The site on this YARHG domain-containing protein from Phyllobacteriaceae posed a problem of mixed chemistry. Its helices and loops set aromatic and aliphatic side chains among amides and acids, so a nanobody had to cover nonpolar surface while leaving the neighbouring polar groups with partners or access to water.

Target sequence: MNQFTKANLRQLSCENLWYVRNSIFAENGYCFRTKRAQSYFDNAGCWVSDQAQVKLSLIERQNVGSIVQVEGERGCPK

Starting nanobody: QVQLQESGGGLVQAGGSLRLSCAASGSIESNGVAGWYRQAPGKQREFVAISFLGFTVYAGSVKGRFTISRDNAKNTVYLQMNSLEPEDTAVYYCNVRQSGGSYWGQGTQVTVSA

Backbone model:
């Protein structure tokens, strides 16, 4: 997975920023708790129930951080 | 407003390869998120892969074997599936998320025989 640029992330809608961020957690075994997330990521085979305990690579942590920052800049709904 | 049609499914022996295509009836926006999902009989639909702005994310079960790509000039999304296993047997659905909402194809069957 390559490092995302904030310039590219700023082209995404709030919905797509949320979707991409959660796909990174889905790739890394997170067990989603909200109905919205479960409608896209079915929890089959998930193994981590605490988001803080999800093991992300350095690049993945940077990418999640950049997405969260862009979501904040745009006032995306939580 | 965008119709998606998958093709390229079929029967293949384990260890084989298939390339799925998803033709869109209109533009796939450069900032759109294209993806593939699959649903095996009796199971919920499962995330497979997404592509956006030159980036990709894969489900762990397909990482290293499947490659998503897209050609926005041709309004087409691809899934190259290598080293296929019987567990990959499913209906594969194309999805595009962009202005106007989330759009789904009708699916293409992939069957992997032992």
């Amino acid at each position: 997975m390559n490092q995302f640029t904030k310039a590219n992330l700023r082209q995404l809608s709030c919905e797509n920023l949320w979707y991409v961020r959660n796909s990174i957690f889905a790739e890394n075994g997170y067990c989603f708790r909200t109905k919205r997330a479960q409608s896209y990521f079915d929890n089959a085979g998930c193994w981590v129930s605490d988001q803080a305990q999800v093991k992300l690579s350095l690049i993945e942590r940077q990418n999640v951080g950049s997405i969260v920052q862009v979501e904040g800049e745009r006032g995306c709904p939580k | 407003q965008v119709q998606l049609q998958e093709s390229g499914g079929g029967l293949v022996q384990a260890g084989g390869s298939l390339r799925l295509s998803c033709a869109a009836s209109g533009s796939i926006e450069s900032n759109g998120v294209a993806g593939w999902y699959r649903q095996a009989p009796g199971k919920q639909r499962e995330f497979v892969a997404i592509s956006f702005l030159g980036f990709t994310v894969y489900a762990g079960s397909v990482k290293g074997r499947f490659t998503i790509s897209r050609d926005n000039a041709k309004n087409t999304v691809y899934l190259q599936m290598n080293s296929l296993e019987p567990e990959d047997t499913a209906v594969y659905y194309c999805n595009v998320r962009q202005s106007g909402g989330s759009y789904w194809g009708q699916g293409t069957q992939v069957t992997v025989s032992a």

The structures and the changes in binding described here were computed by a model that assessed predicted interfaces, and none was measured. Residues are numbered sequentially along each chain, without an antibody numbering scheme.

At the start, the binder's CDR2 lay against the target's N-terminal residues and the helix bearing Y19, V20 and S23. CDR1 met target Q11, N16 and Y19, while CDR3 reached target N16, Y19 and Y40. The framework added contacts that included a salt bridge from binder K63 to target E27. Each step made one change to the parent, the best design up to that point.

The first step, F52L in CDR2, decreased predicted affinity. In the parent, the phenylalanine ring rested against a nonpolar cluster formed by target F4, L12 and V20. The leucine variant could not be placed reliably on the target, so its contacts were unknown. Leucine is hydrophobic too, but it may have lacked the breadth to span that cluster.

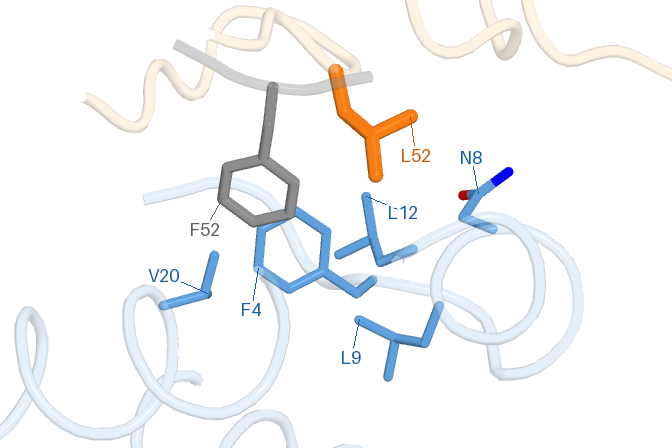
F52L is shown with the old side chain in gray, the new one in orange, and target F4, N8, L9, L12 and V20 in blue. Each close-up shows one of several predicted models, with close polar atoms joined by dashes; the description keeps to bonds found in a majority of the models.

With V57F, also in CDR2, the binder was predicted to bind worse. Valine had fitted against target M1, S23 and E27, and the variant gave no trustworthy binding geometry. A reasonable inference was that a phenyl ring needed more room than was available beside the target helix.

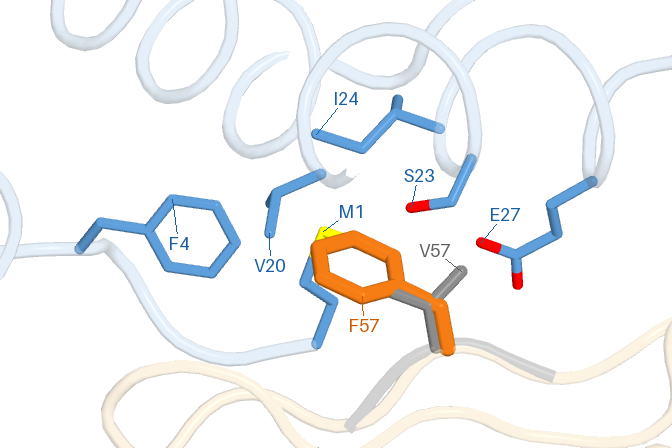
V57F is laid onto the parent's pose beside target M1, F4, V20, S23, I24 and E27.

Step three introduced I50W in CDR2, and predicted affinity decreased. The isoleucine had lain against target Y19. Although tryptophan can pair well with a tyrosine, its rigid double ring demands much more space. Crowding was a possible cause, but the modelled complex was too uncertain to show it.

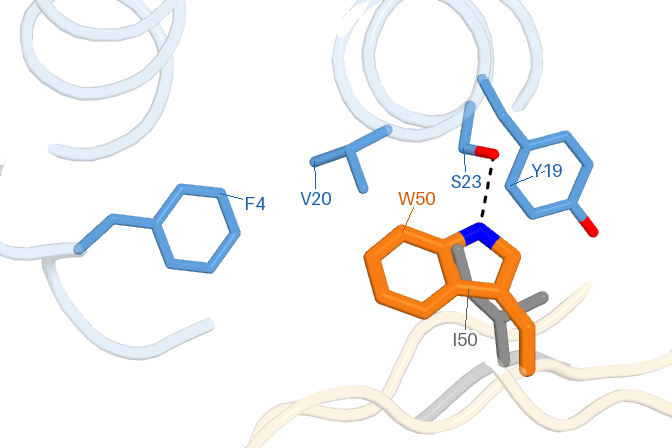
I50W is shown with target F4, Y19, V20 and S23.

The next change, F52I, was predicted to bind worse than the parent. No dependable structure showed whether isoleucine kept the ring's contacts with target F4, L12 and V20. Since leucine and isoleucine branch differently and both fell short, the results suggested that this patch favored phenylalanine's size or flat aromatic face.

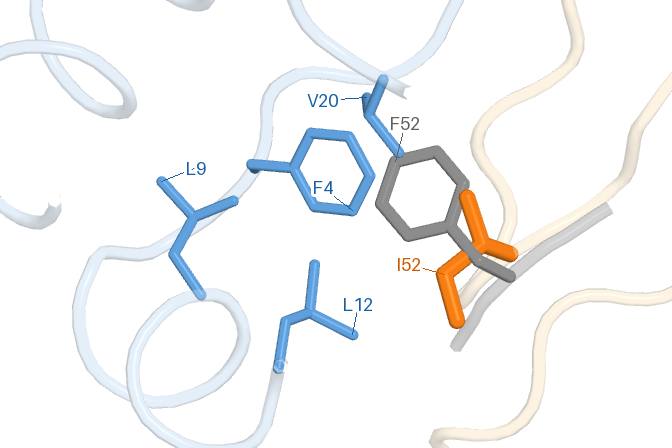
F52I appears among target F4, L9, L12 and V20.

At the adjacent CDR2 position, L53I decreased predicted affinity. Leucine had contacted target N8, Q11 and L12, whereas the variant's placement remained unresolved. The two side chains are isomers, which pointed to shape as the cause. Isoleucine branches at the beta carbon, next to the backbone, where it can restrict a loop's conformation.

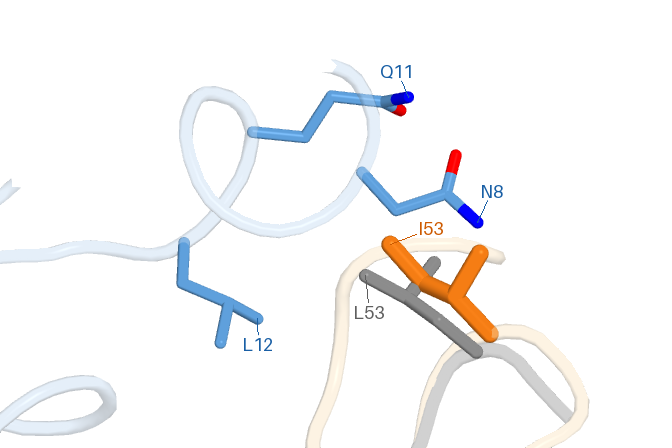
L53I is drawn beside target N8, Q11 and L12.

Step six made the change R97Y in CDR3, and the variant was predicted to bind worse. Arginine had hydrogen-bonded to target N16 and Y40 and lain against Y19 and Y40, with its backbone also bonding to N16. The tyrosine complex could not be modelled with confidence. A rigid ring probably could not reproduce arginine's flexible reach and spread of hydrogen-bond donors. The starting design remained the parent.

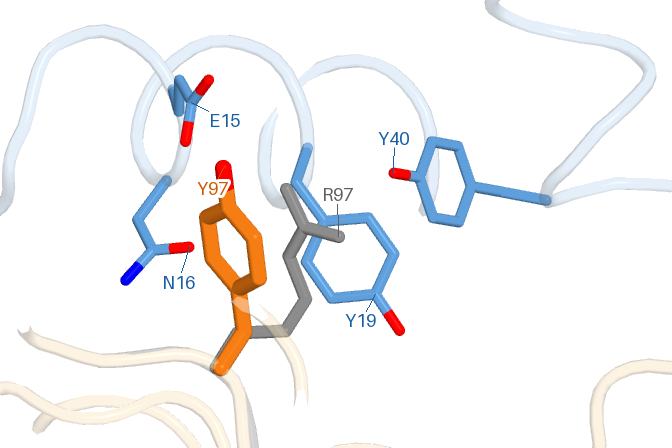
R97Y is overlaid on the parent's pose with target E15, N16, Y19 and Y40.

Y58L, in CDR2, produced a large increase in predicted affinity and was carried forward. Both tyrosine and leucine only grazed target E27, so direct contacts did not explain the gain. Nearby, binder I50 gained contact with target S23, and binder V57 with target I24. Removing the tyrosine may have let this part of the binder settle more closely against the helix.

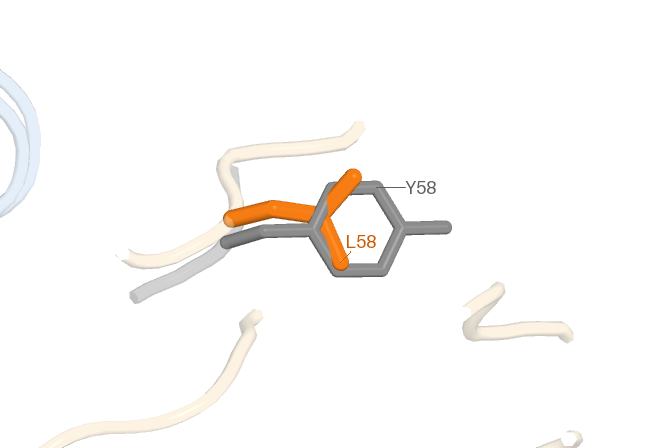
Y58L is shown with no target residue close enough to be drawn.

On this new parent, R97N caused a large decrease in predicted affinity. Here arginine had formed a salt bridge with target E15 in addition to its contacts with N16, Y19 and Y40. No reliable arrangement emerged for the variant. Asparagine can form hydrogen bonds, but it is neutral and much shorter, and it probably could not connect the same partners.

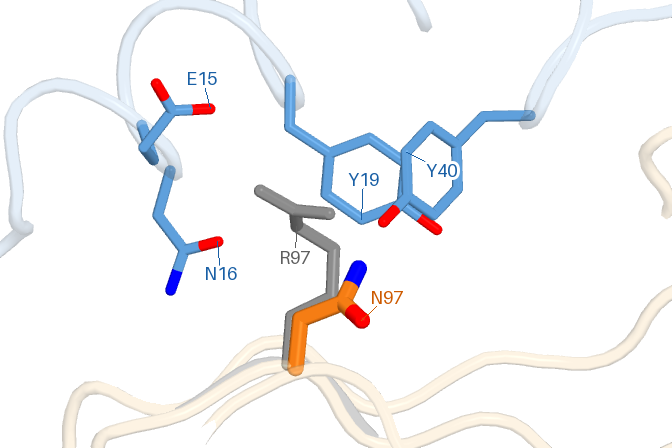
R97N is superimposed on the parent's pose near target E15, N16, Y19 and Y40.

In step nine, the CDR2 change F55M was predicted to bind far worse. Phenylalanine had touched target N2, F4 and N8, and methionine retained F4 and N8 but lost N2. A new contact between binder Q44 and target D42 evidently did not compensate. The size of the loss suggested that a flexible chain was a poor substitute for a ring against the target's N-terminal segment.

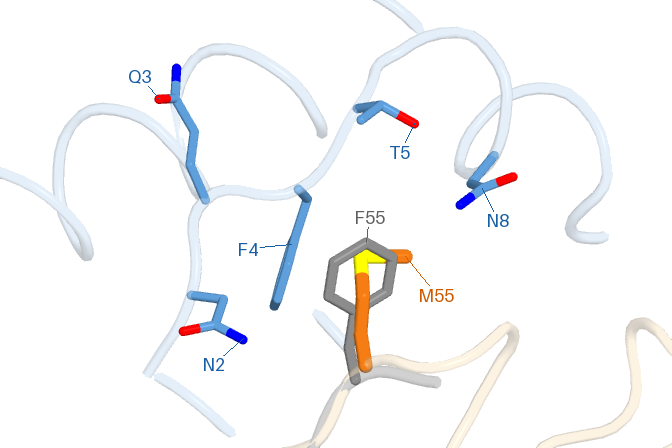
F55M is shown beside target N2, Q3, F4, T5 and N8.

At the same position, F55Y increased predicted affinity and joined Y58L in the parent. Tyrosine preserved the contacts with target N2, F4 and N8 while adding hydrogen bonds to N8 and to the backbone of T5. The likely benefit was that the ring still covered the same surface, while its new hydroxyl found polar partners at the edge.

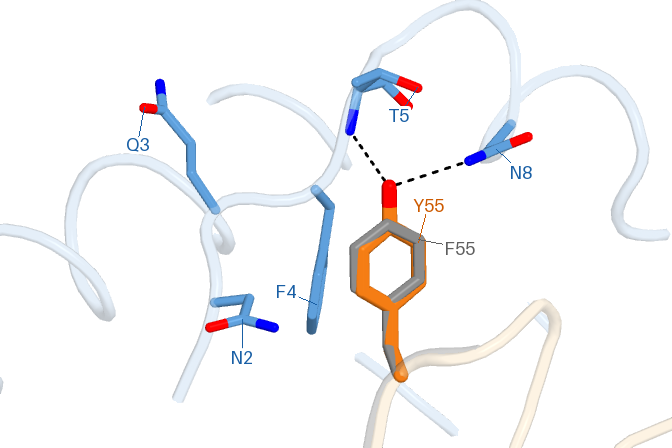
F55Y is shown beside target N2, Q3, F4, T5 and N8.

Predicted affinity decreased with V33I in CDR1. Both side chains contacted target N16 and Y19, but binder I50 lost contact with target V20, and binder R45 lost a hydrogen bond to the backbone of target S39. The extra carbon may have nudged the binder out of position without finding a new partner of its own.

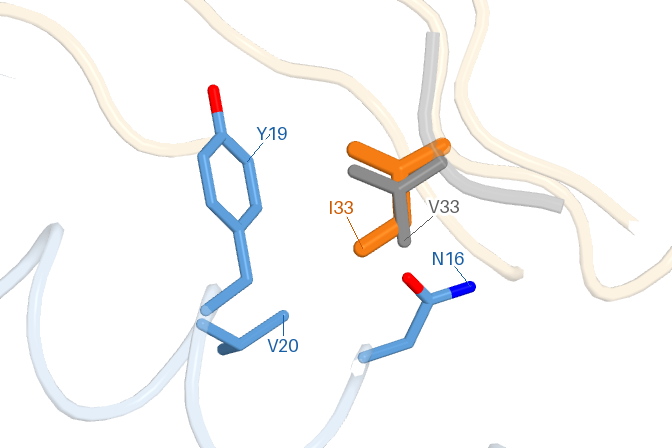
V33I appears with target N16, Y19 and V20.

Step twelve, L53V, gave a design predicted to bind worse. Valine still reached target N8, Q11 and L12, and binder Y55 gained a hydrogen bond to target T5. However, the bond from binder R45 to the target S39 backbone disappeared, as did a contact between binder E46 and target D42. Valine shares isoleucine's beta branch, which strengthened the inference that this shape suited position 53 poorly.

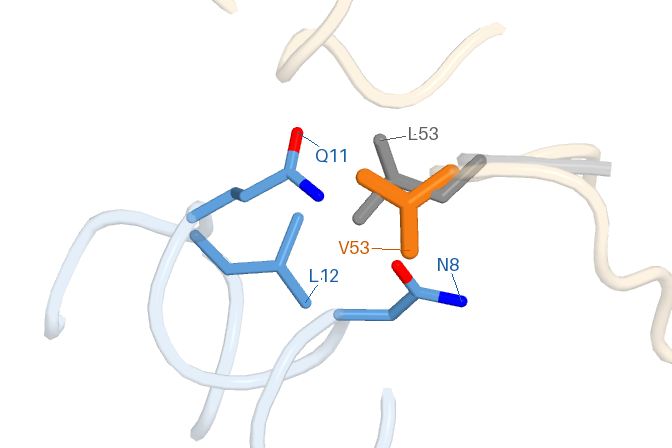
L53V is drawn with target N8, Q11 and L12.

With L53F, the binder was predicted to bind better, and the change was kept alongside F55Y and Y58L. Phenylalanine met the same target residues as leucine, N8, Q11 and L12, so the identity of its partners did not explain the gain. Its broader face may have covered them more fully while avoiding a beta branch. Binder E46 lost contact with target D42 here too, making that loss a weak explanation for the valine result.

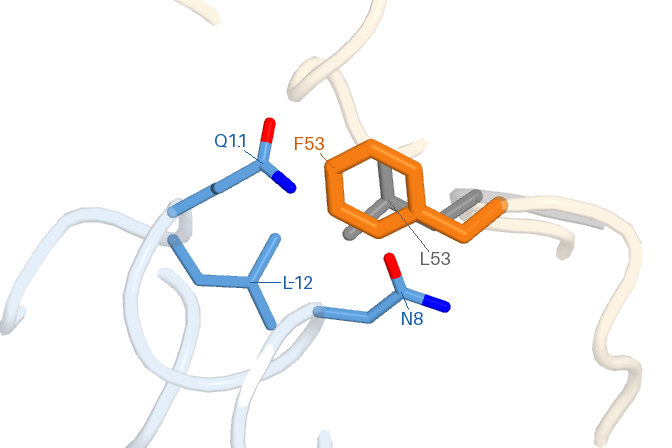
L53F is drawn with target N8, Q11 and L12.

L58F left predicted affinity about the same, and the parent kept leucine. Either residue made only glancing contact with target E27. Elsewhere, binder E46 regained contact with target D42, while binder F47 lost contact with target S23. Because a phenyl ring was tolerated, aromatic bulk alone seemed unlikely to explain the earlier disadvantage of tyrosine.

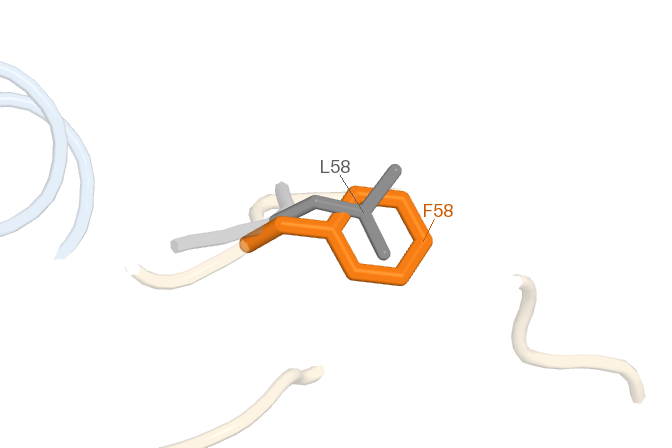
L58F is shown without target residues, as none lay near enough to draw.

The CDR3 change R97G sharply decreased predicted affinity. Glycine only brushed target N16, and the hydrogen bonds to N16 and Y40 were gone, along with this position's contacts with Y19 and Y40. Binder Y37 gained contact with the target's Y19, but that did not offset the loss. Together with the tyrosine and asparagine results, this suggested that arginine's combination of length and polar tip was hard to replace.

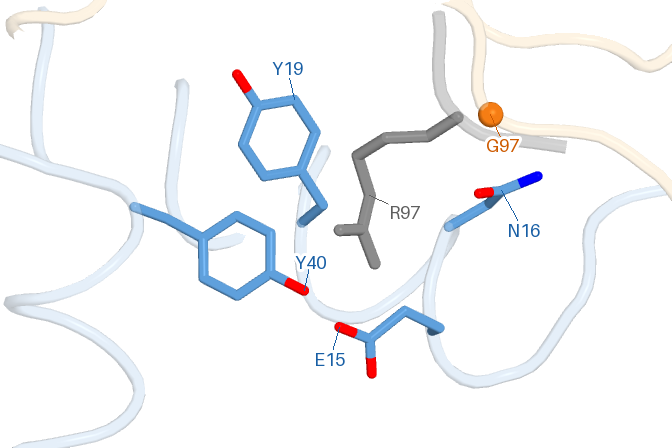
R97G appears beside target E15, N16, Y19 and Y40.

After L58D, predicted affinity was essentially unchanged, and leucine again stayed. Aspartate, like leucine, had only marginal contact with target E27. With aliphatic, aromatic and acidic residues performing alike, the earlier gain probably owed more to removing tyrosine than to adding leucine. The contacts did not reveal why, and tyrosine was not retested in this later parent.

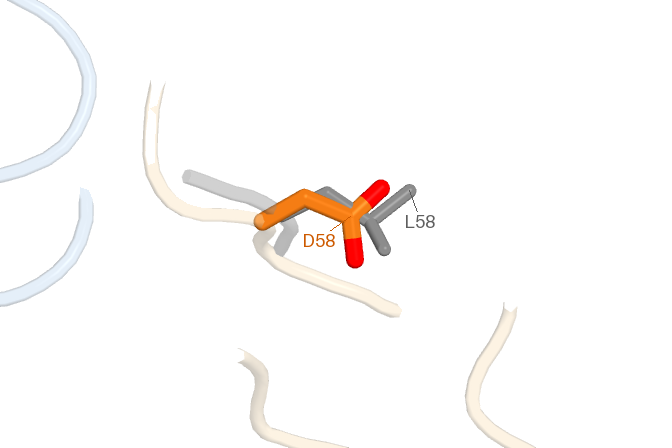
L58D is shown with no target residue within drawing distance.

The best design overall carried L53F, F55Y and Y58L, all in CDR2. It was predicted to bind far better than the starting nanobody, and its interface was modelled with confidence.

Final sequence: QVQLQESGGGLVQAGGSLRLSCAASGSIESNGVAGWYRQAPGKQREFVAISFFGYTVLAGSVKGRFTISRDNAKNTVYLQMNSLEPEDTAVYYCNVRQSGGSYWGQGTQVTVSA

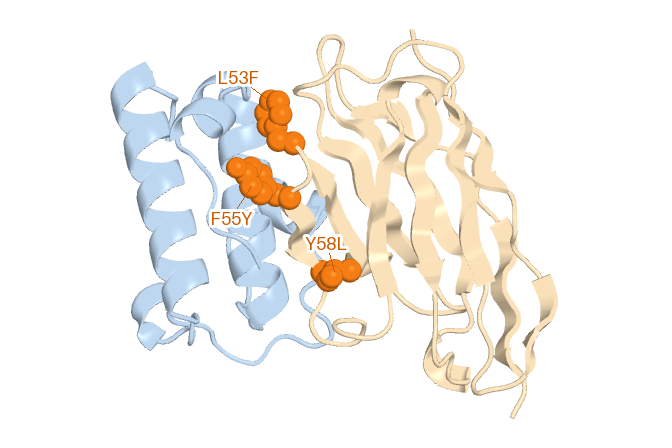
The whole final complex is shown with the target in pale blue, the binder in pale orange, and the side chains that differ from the start as orange spheres.

Overall, the predictions favored an aromatic CDR2 surface against the target's N-terminal region. Binder F52 covered target F4, L12 and V20, and binder F53 lay across target N8, Q11 and L12. Binder Y55 combined ring contacts at target F4 and N8 with hydrogen bonds to T5 and N8. In CDR3, the predictions favored arginine at 97, which linked target N16, Y19 and Y40. Along the target helix from N16 to E27, the binder's V33, I50 and V57 each fared better than the one larger residue tried in its place.

Other binder contacts were present but untested: N31 hydrogen-bonded to the backbone of target Q11, Y37 to target Y19, F47 rested against target S23 and F41, and K63 paired with target E27.

The predictions argued against added bulk at binder positions 33, 50 and 57, loss of the ring at 52 or 55, beta-branched residues at 53, and replacement of R97. At position 58, on the fringe of the interface, they favored removing tyrosine, with leucine, phenylalanine and aspartate serving about equally well.